Student: The target is a DUF3859 domain-containing protein from Xanthomonadales, and its site mixes charged side chains with prolines, tyrosines and exposed backbone. How does an antibody Fv cover the greasy parts without stranding polar groups away from water?

Target sequence: MSSIPLAAIKWHDLPASDIRIAETGISLVIAPYNEASCSYEPRVLRITNAQTISFNMTGTVSAKDLSSMEISTFTYSTAPSGRITGTIGLLPGQAGFWELSFSDAQWELTDA

Starting Fv: VH: EVQLLESGGDLIQPGGSLRLSCAASGVPISKYKMSWVRQAPGKGLEWVSIIRSDGDIYYADSVKGRFTISRDNSKNTLYLQMHSLRAEDTAVYYCARVFYGFLMYVWGKGTTVTVSS VL: DIVMTQSPSFLSASVGDRVTITCRASQGISNFLAWYQQKPGKAPKLLIQAASTLQSGVPSRFSGSGSGTEFTLTISSLQPEDFATYYCQQYIASPATFGQGTKVEIK

A model of the two together, with the target as the first chain:
Amino acid sequence: MSSIPLAAIKWHDLPASDIRIAETGISLVIAPYNEASCSYEPRVLRITNAQTISFNMTGTVSAKDLSSMEISTFTYSTAPSGRITGTIGLLPGQAGFWELSFSDAQWELTDA
Amino acid sequence: EVQLLESGGDLIQPGGSLRLSCAASGVPISKYKMSWVRQAPGKGLEWVSIIRSDGDIYYADSVKGRFTISRDNSKNTLYLQMHSLRAEDTAVYYCARVFYGFLMYVWGKGTTVTVSS
Amino acid sequence: DIVMTQSPSFLSASVGDRVTITCRASQGISNFLAWYQQKPGKAPKLLIQAASTLQSGVPSRFSGSGSGTEFTLTISSLQPEDFATYYCQQYIASPATFGQGTKVEIK
Repeated sequence: MSSIPLAAIKWHDLPASDIRIAETGISLVIAPYNEASCSYEPRVLRITNAQTISFNMTGTVSAKDLSSMEISTFTYSTAPSGRITGTIGLLPGQAGFWELSFSDAQWELTDA
Repeated sequence: EVQLLESGGDLIQPGGSLRLSCAASGVPISKYKMSWVRQAPGKGLEWVSIIRSDGDIYYADSVKGRFTISRDNSKNTLYLQMHSLRAEDTAVYYCARVFYGFLMYVWGKGTTVTVSS
Repeated sequence: DIVMTQSPSFLSASVGDRVTITCRASQGISNFLAWYQQKPGKAPKLLIQAASTLQSGVPSRFSGSGSGTEFTLTISSLQPEDFATYYCQQYIASPATFGQGTKVEIK
């Protein structure tokens, strides 16, 4: 099956929802923008088997915000193994900011 | 908490130029998508333009080539520069903070542009 | 462009009535559907996003449902302050497009 490389995605301003943090890792639904179709296209991003996971939150984030957030940034580095270390910045609808950080993780991007 | 205040609307003749401003407070506009939406008298809502946080810009076909969206992050202000104005550009112009795709999450109060000879 | 069609365009109702407004998209938009309320001389106000999620401060008598191409806005018991024009909007694709509006007036 085809997969979209992380570097092919323009991460700024992407819709993000269904954010889950569990023992199996981090998952969220993101919607990359397809310039050819002029539309957002939902995908599931999974970050698994991370050595560490941390998150920081500035301001108030309500339960309703977890269903509708926007990616501000995604910065990462890729090891020779293909594993990644990085931080996803998330904006809620109201003021506030989340950062989800992980080290030496596997990743997968699949159709929603 | 996020507030948007438009200004610069005026009465102008066809072919004229006008610049609209939208002052934002409560959030830095550099982190968000910002849009202009207009409403002709007695009519519905029409999207005009959007600037994304990374600087990408899109226009409705009806204004492409005549209108320019921009922002000044140091002043936290969004602009719409309008040239070659036509009668059909007559409308209340709203700025909006865009969120989660093209959702007009927060609206300003509007500024009225009237194009009439 | 994704065409958004509202029904009805105009509706006359009494205080206390249950009001239902429908919105149809010309192609699938998932749950990327917003509802706005606009009173005369005022800016639109976001009521509902994601088809069914009420914005903070919106009374619980408002509700939304649907996905894909068919959506509804319901006001369970119409109040005097609810007489306004209501717009749906898809926000999945450019250009962002709005329904033509539904004006709700006092009978």

Tutor: We can take that swap by swap, comparing each variant with the parent sequence, the best design so far. Every structure and outcome here is a computed prediction, with no lab measurement behind it. H: and L: mark the binder's heavy and light chains, numbered sequentially, and residues without a prefix belong to the target.

Student: What do Y to F at position H:100 and S to F at position L:30 do to binding?

Tutor: Predicted binding becomes stronger, and both swaps are carried forward. In CDR-H3, H:F100 gives up the tyrosine's hydrogen bond to S17, but still lies against P15, A16, S17 and S68, keeps its backbone bond to E70, and adds M69. In CDR-L1, the serine has no lasting contact, whereas L:F30 rests on P42, as L:F32 now does too. Aromatic faces suit proline rings, which may explain the gain, though neither swap is tested alone.

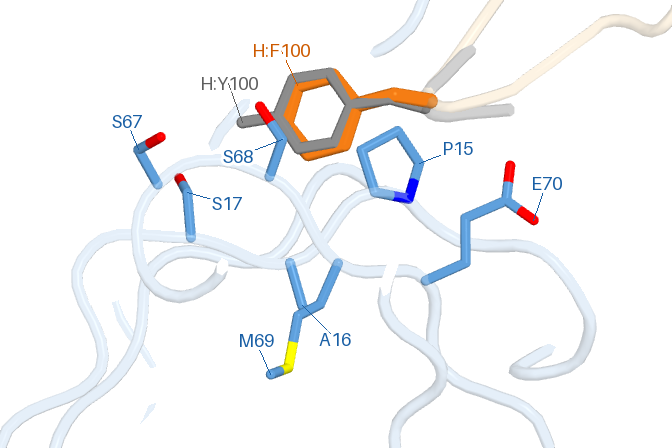
Y to F at position H:100 near P15, S17, S68 and E70, with the old side chain gray, the new one orange and target residues blue. Throughout, dashed lines are the polar contacts of just the one model drawn; a bond that most other predictions lack is treated as absent in the text.

Student: With F to I at position H:99 and F to N at position L:32, does the variant bind less well than the parent sequence?

Tutor: Yes, far less well in the prediction, which yields no reliable pose. In the parent, H:F99 spans S68, M69, E70, P92 and G93, while L:F32 covers P15 and P42. Removing both rings plausibly strips away too much nonpolar contact.

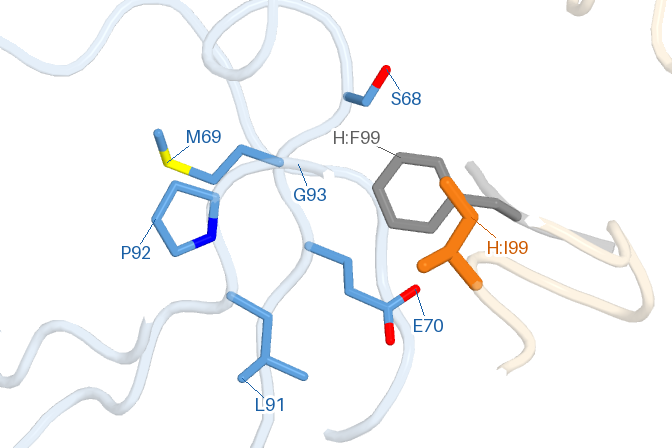
F to I at position H:99, beside S68, M69, E70, P92 and G93.

Student: Does R to H at position H:97 make a tighter or a looser binder?

Tutor: Neither; predicted affinity about matches the parent, which stays. Histidine keeps arginine's hydrogen bond to the G93 backbone, suggesting that a shorter donor serves here. New heavy-chain contacts with L91 and Q94 bring no clear gain.

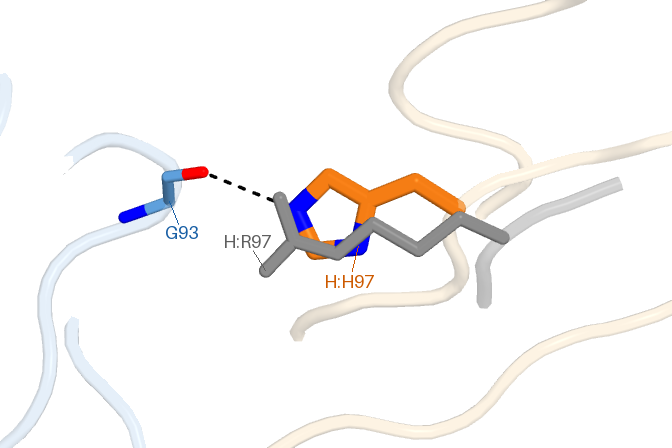
R to H at position H:97, next to G93.

Student: Which way does affinity move with Y to A at position L:91?

Tutor: Upward, as modelled, so this becomes the parent sequence. Both residues only graze Y40 from CDR-L3, so direct contact doesn't explain it. Elsewhere, H:Y58 meets E35, H:Y105 bonds to the Q94 backbone and L:T53 bonds to S67, while H:F100 loses A16 and M69, and L:F32 loses P42. Removing bulk may let the loops settle differently.

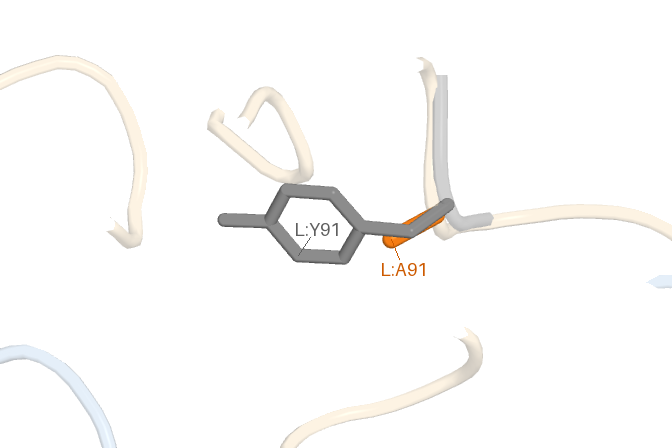
Y to A at position L:91, with no target residue near enough to be drawn.

Student: Is K to I at position H:33 an improvement?

Tutor: No, it's predicted to be on par, and the lysine stays. Isoleucine still leans on D13 from CDR-H1 but cannot form the salt bridge with E70. Perhaps that bridge only just repays the cost of taking two charges out of water.

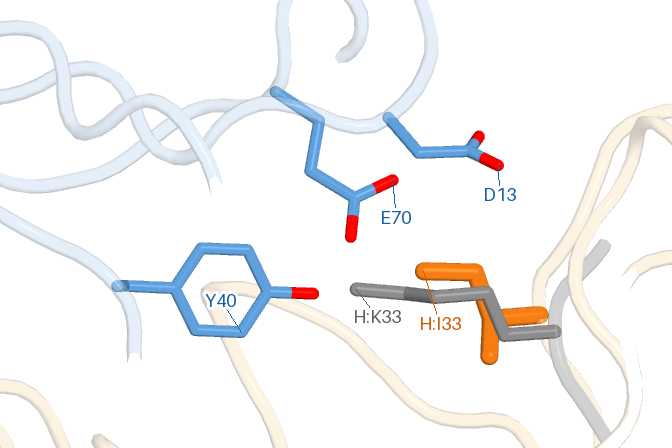
K to I at position H:33, with D13, Y40 and E70.

Student: Could G to V at position H:101, F to V at position L:30 and S to Y at position L:94 give a tighter hold?

Tutor: No, the predicted hold is far looser, with no dependable pose. In the parent, H:G101 sits just off P15, Y40 and E70, L:F30 covers P42, and L:S94 pairs its backbone with C38. Added bulk at H:101 or L:94 could crowd the fit, and valine offers P42 less surface, but this step cannot separate those causes.

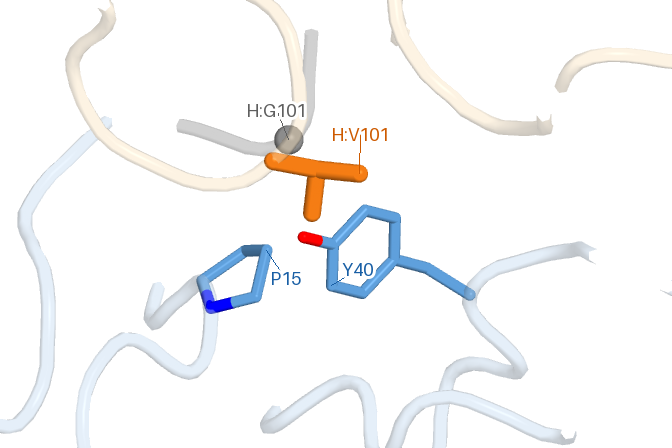
G to V at position H:101, laid onto the parent's pose, near P15 and Y40.

Student: What follows from F to L at position H:99, F to H at position H:100 and F to Y at position L:30?

Tutor: Computed binding becomes weaker, so the parent stands. H:L99 holds only E70 and G93, losing S68, M69 and P92. H:H100 adds hydrogen bonds to the S67 and M69 backbone, and L:Y30 still covers P42. The shrunken footprint at H:99 is a likely cost, and the new polar bonds don't rescue the combination.

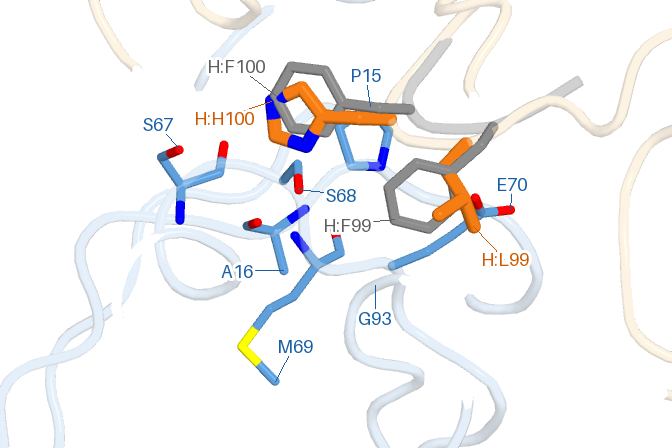
F to H at position H:100 and F to L at position H:99, among P15, S67, S68, M69, E70 and G93.

Student: Does the variant with S to A at position L:94 bind less well?

Tutor: No, about as well by prediction, and the parent is unchanged. The bond to C38 runs from backbone to backbone, so it survives without the hydroxyl. H:Y58 slips off E35 at no evident cost.

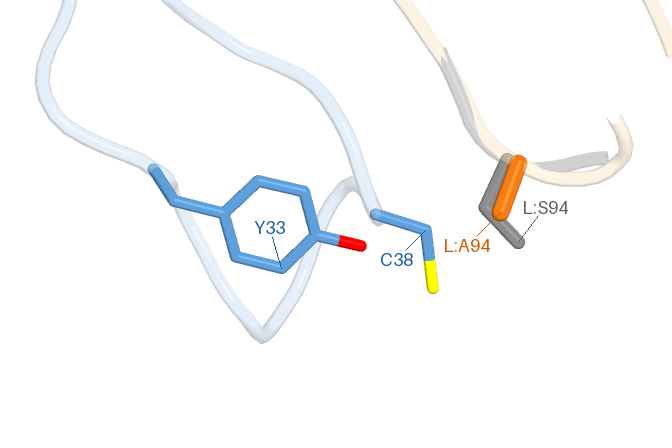
S to A at position L:94, beside Y33 and C38.

Student: Is the binder tighter or looser with G to A at position H:101, Y to M at position H:105 and S to D at position L:94?

Tutor: Looser, as computed, so none is kept. H:A101 now presses on Y40, L:D94 keeps the C38 bond, and H:F99 trades S68 for L91. H:M105 still touches G93 but loses the tyrosine's hydrogen bonds to Q94. That loss may matter, as may the new charge or the reduced backbone freedom without glycine.

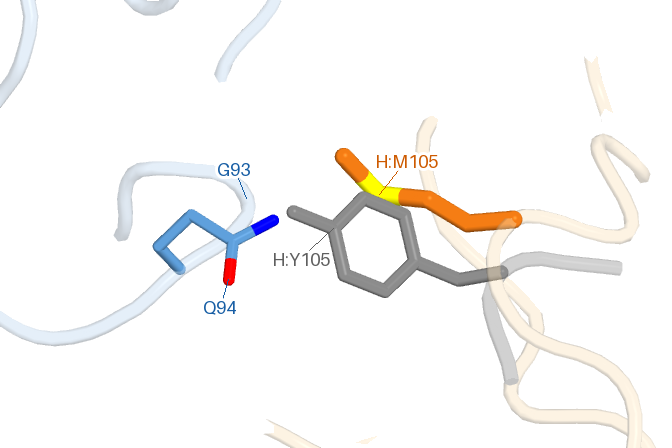
Y to M at position H:105, next to G93 and Q94.

Student: Where does affinity go with R to W at position H:52, L to T at position H:103 and S to A at position L:94?

Tutor: Upward in the prediction, and all three enter the parent sequence. In CDR-H2, arginine only skims the target, whereas H:W52 lies against D13 and Y33 and hydrogen-bonds to Y40. Nearby, H:D54 exchanges its K10 salt bridge for a bond to H12, and H:Y58 shifts from Y33 to C38. Neither residue at H:103 makes lasting contact, and L:A94 keeps the C38 bond and is neutral alone. The indole, a broad surface with its own donor, is the likeliest contributor, but an indirect effect of H:T103 remains possible.

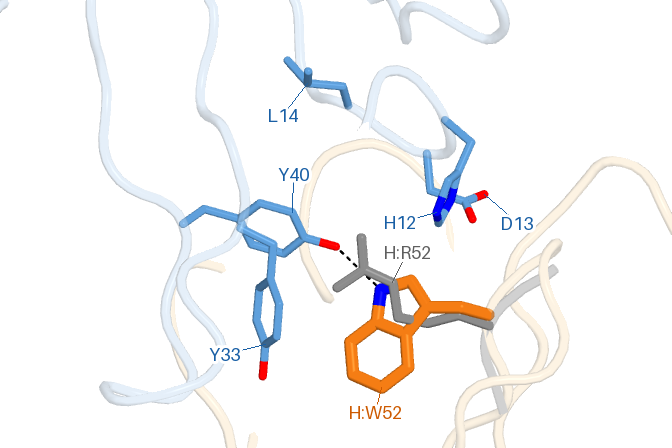
R to W at position H:52, among H12, D13, L14, Y33 and Y40.

Student: Do D to S at position H:56, R to L at position H:97 and F to I at position L:30 improve on the parent?

Tutor: No, they're a predicted setback and are dropped. H:S56 removes a like charge near E35, but also the salt bridge with K10. H:L97 has no side-chain donor for G93, while L:I30 still reaches P42. The lost polar links may share the blame.

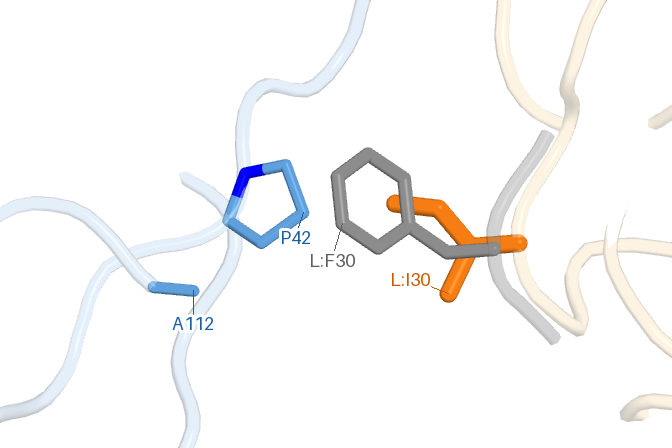
F to I at position L:30, with P42 and A112.

Student: Could I to P at position L:92 tighten the hold?

Tutor: No, the modelled hold stays similar, and isoleucine remains. Proline gives up packing against Y40 but keeps the backbone pairing with it and adds a bond to S39. With small gains and losses elsewhere, the trade seems to even out.

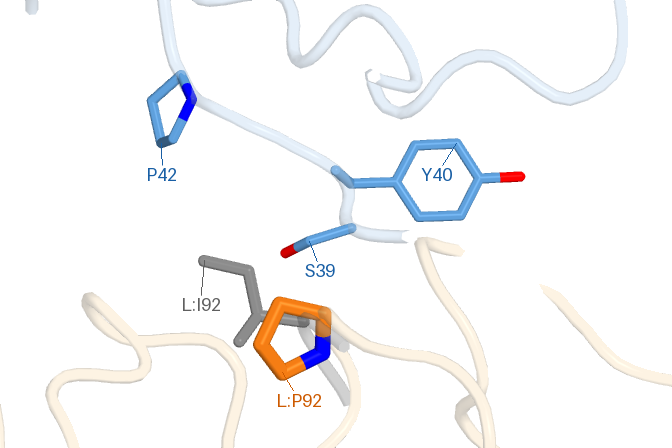
I to P at position L:92, alongside S39, Y40 and P42.

Student: What is the consequence of R to T at position H:97 and F to K at position H:99?

Tutor: Binding is predicted to weaken, so the parent stays. H:T97 loses the bond to the G93 backbone. H:K99 supplies one and still touches E70, but abandons M69, L91 and P92, and H:Y105 comes off G93. A charged chain appears to be a poor substitute for a ring on this largely nonpolar patch.

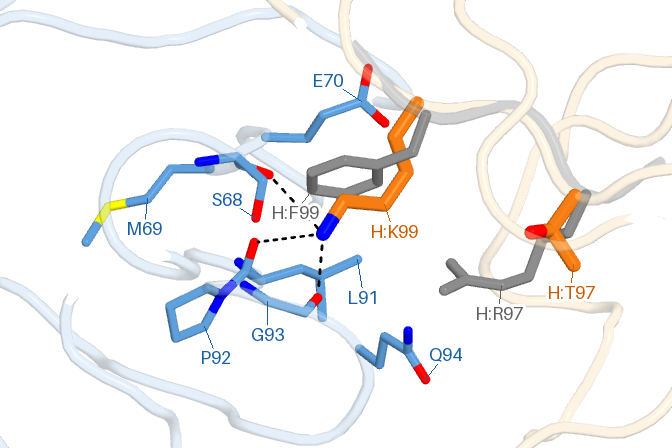
F to K at position H:99 and R to T at position H:97, near M69, E70, L91, P92 and G93.

Student: With K to N at position H:33, F to Q at position L:30 and I to Y at position L:92, does it bind less well?

Tutor: Yes, far less well as computed, and no trustworthy pose emerges. The parent uses these positions to contact D13 and E70, P42, and Y40 respectively. Since isoleucine at H:33 is tolerated, losing the salt bridge alone is an unlikely cause. A polar group over P42 or crowding at Y40 could contribute.

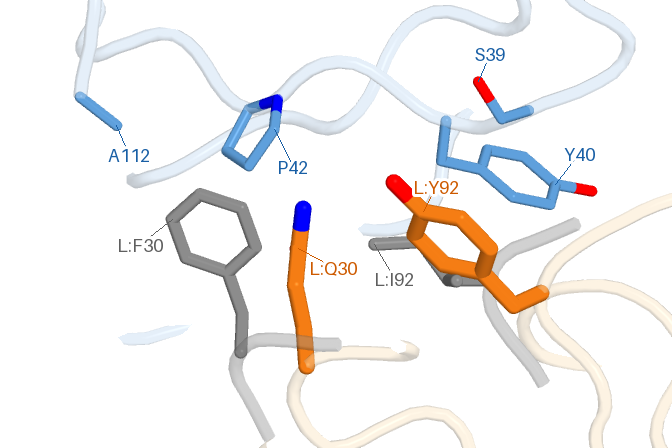
I to Y at position L:92 and F to Q at position L:30, near S39, Y40 and P42.

Student: Tighter or looser with T to V at position L:53?

Tutor: Neither; expected affinity matches the parent, which is retained. Valine has threonine's shape without its hydroxyl, so this CDR-L2 position exchanges a hydrogen bond to S67 for packing against K64. The two seem worth about the same.

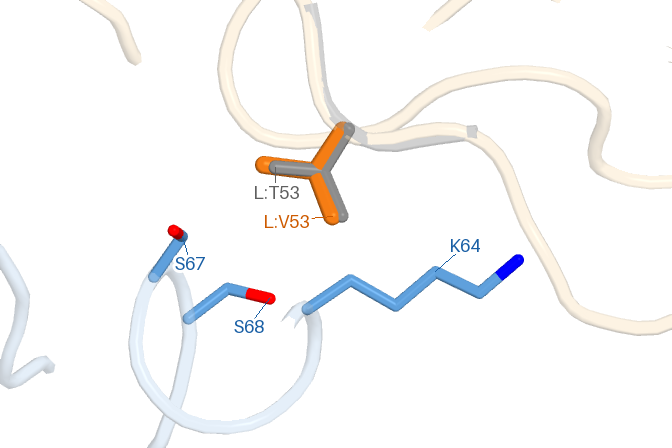
T to V at position L:53, beside K64, S67 and S68.

Student: Which way does affinity move with G to F at position H:101, F to W at position L:30 and I to M at position L:92?

Tutor: Downward, by prediction, so these are left behind. H:F101 gains P15, A31 and Y40, but L:W30 loses P42 and L:M92 only brushes Y40, without the backbone pairing. H:W52 also loses its bond to Y40, and L:F32 leaves P15. The new ring may be displacing neighbours that already cover this surface.

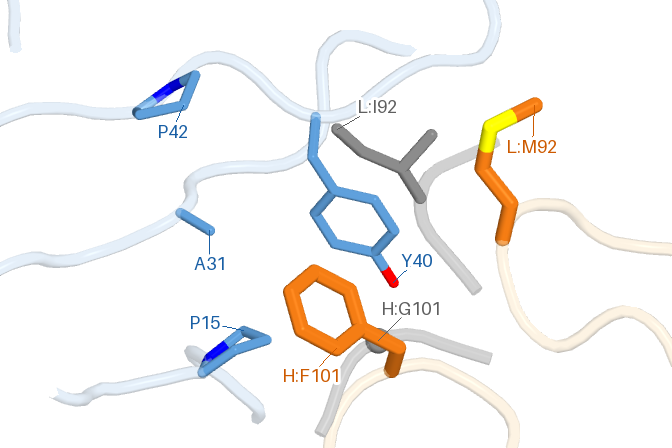
G to F at position H:101 and I to M at position L:92, with P15, A31, Y40 and P42.

Student: Which design is best overall?

Tutor: The one carrying H:W52, H:F100, H:T103, L:F30, L:A91 and L:A94. It is predicted to bind far better than the starting Fv, with a confidently modelled interface.

Final Fv: VH: EVQLLESGGDLIQPGGSLRLSCAASGVPISKYKMSWVRQAPGKGLEWVSIIWSDGDIYYADSVKGRFTISRDNSKNTLYLQMHSLRAEDTAVYYCARVFFGFTMYVWGKGTTVTVSS VL: DIVMTQSPSFLSASVGDRVTITCRASQGIFNFLAWYQQKPGKAPKLLIQAASTLQSGVPSRFSGSGSGTEFTLTISSLQPEDFATYYCQQAIAAPATFGQGTKVEIK

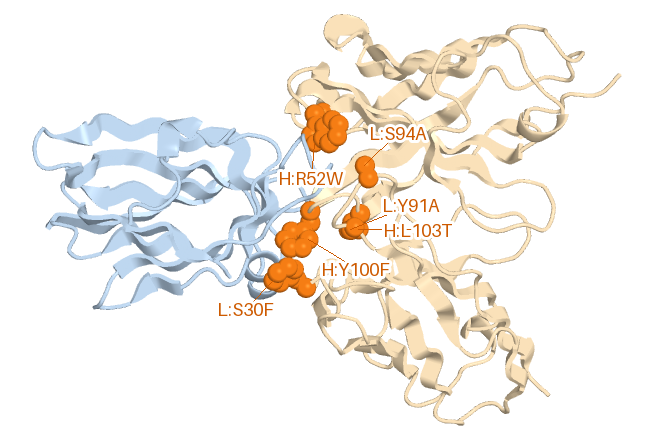
The whole final complex, with the target pale blue, the binder pale orange and side chains that differ from the start as orange spheres.

Student: So what does this target want from a binder?

Tutor: The predictions favor aromatic cover for its prolines and tyrosines: H:F99 over M69, L91 and P92, H:F100 and L:F32 on P15, L:F30 on P42, and H:W52 and H:F102 against Y33 and Y40. Around these, they favor a donor at H:97 for G93, an acid at H:56 for K10, and backbone pairing from L:92 and L:94 to Y40 and C38. Small residues suit L:91 and L:94, while H:33 and L:53 tolerate nonpolar replacements.

They argue against giving up the ring at H:99, enlarging H:G101, or putting tyrosine or methionine at L:92. Those warnings all come from combined swaps, so each points to a suspect without proving it.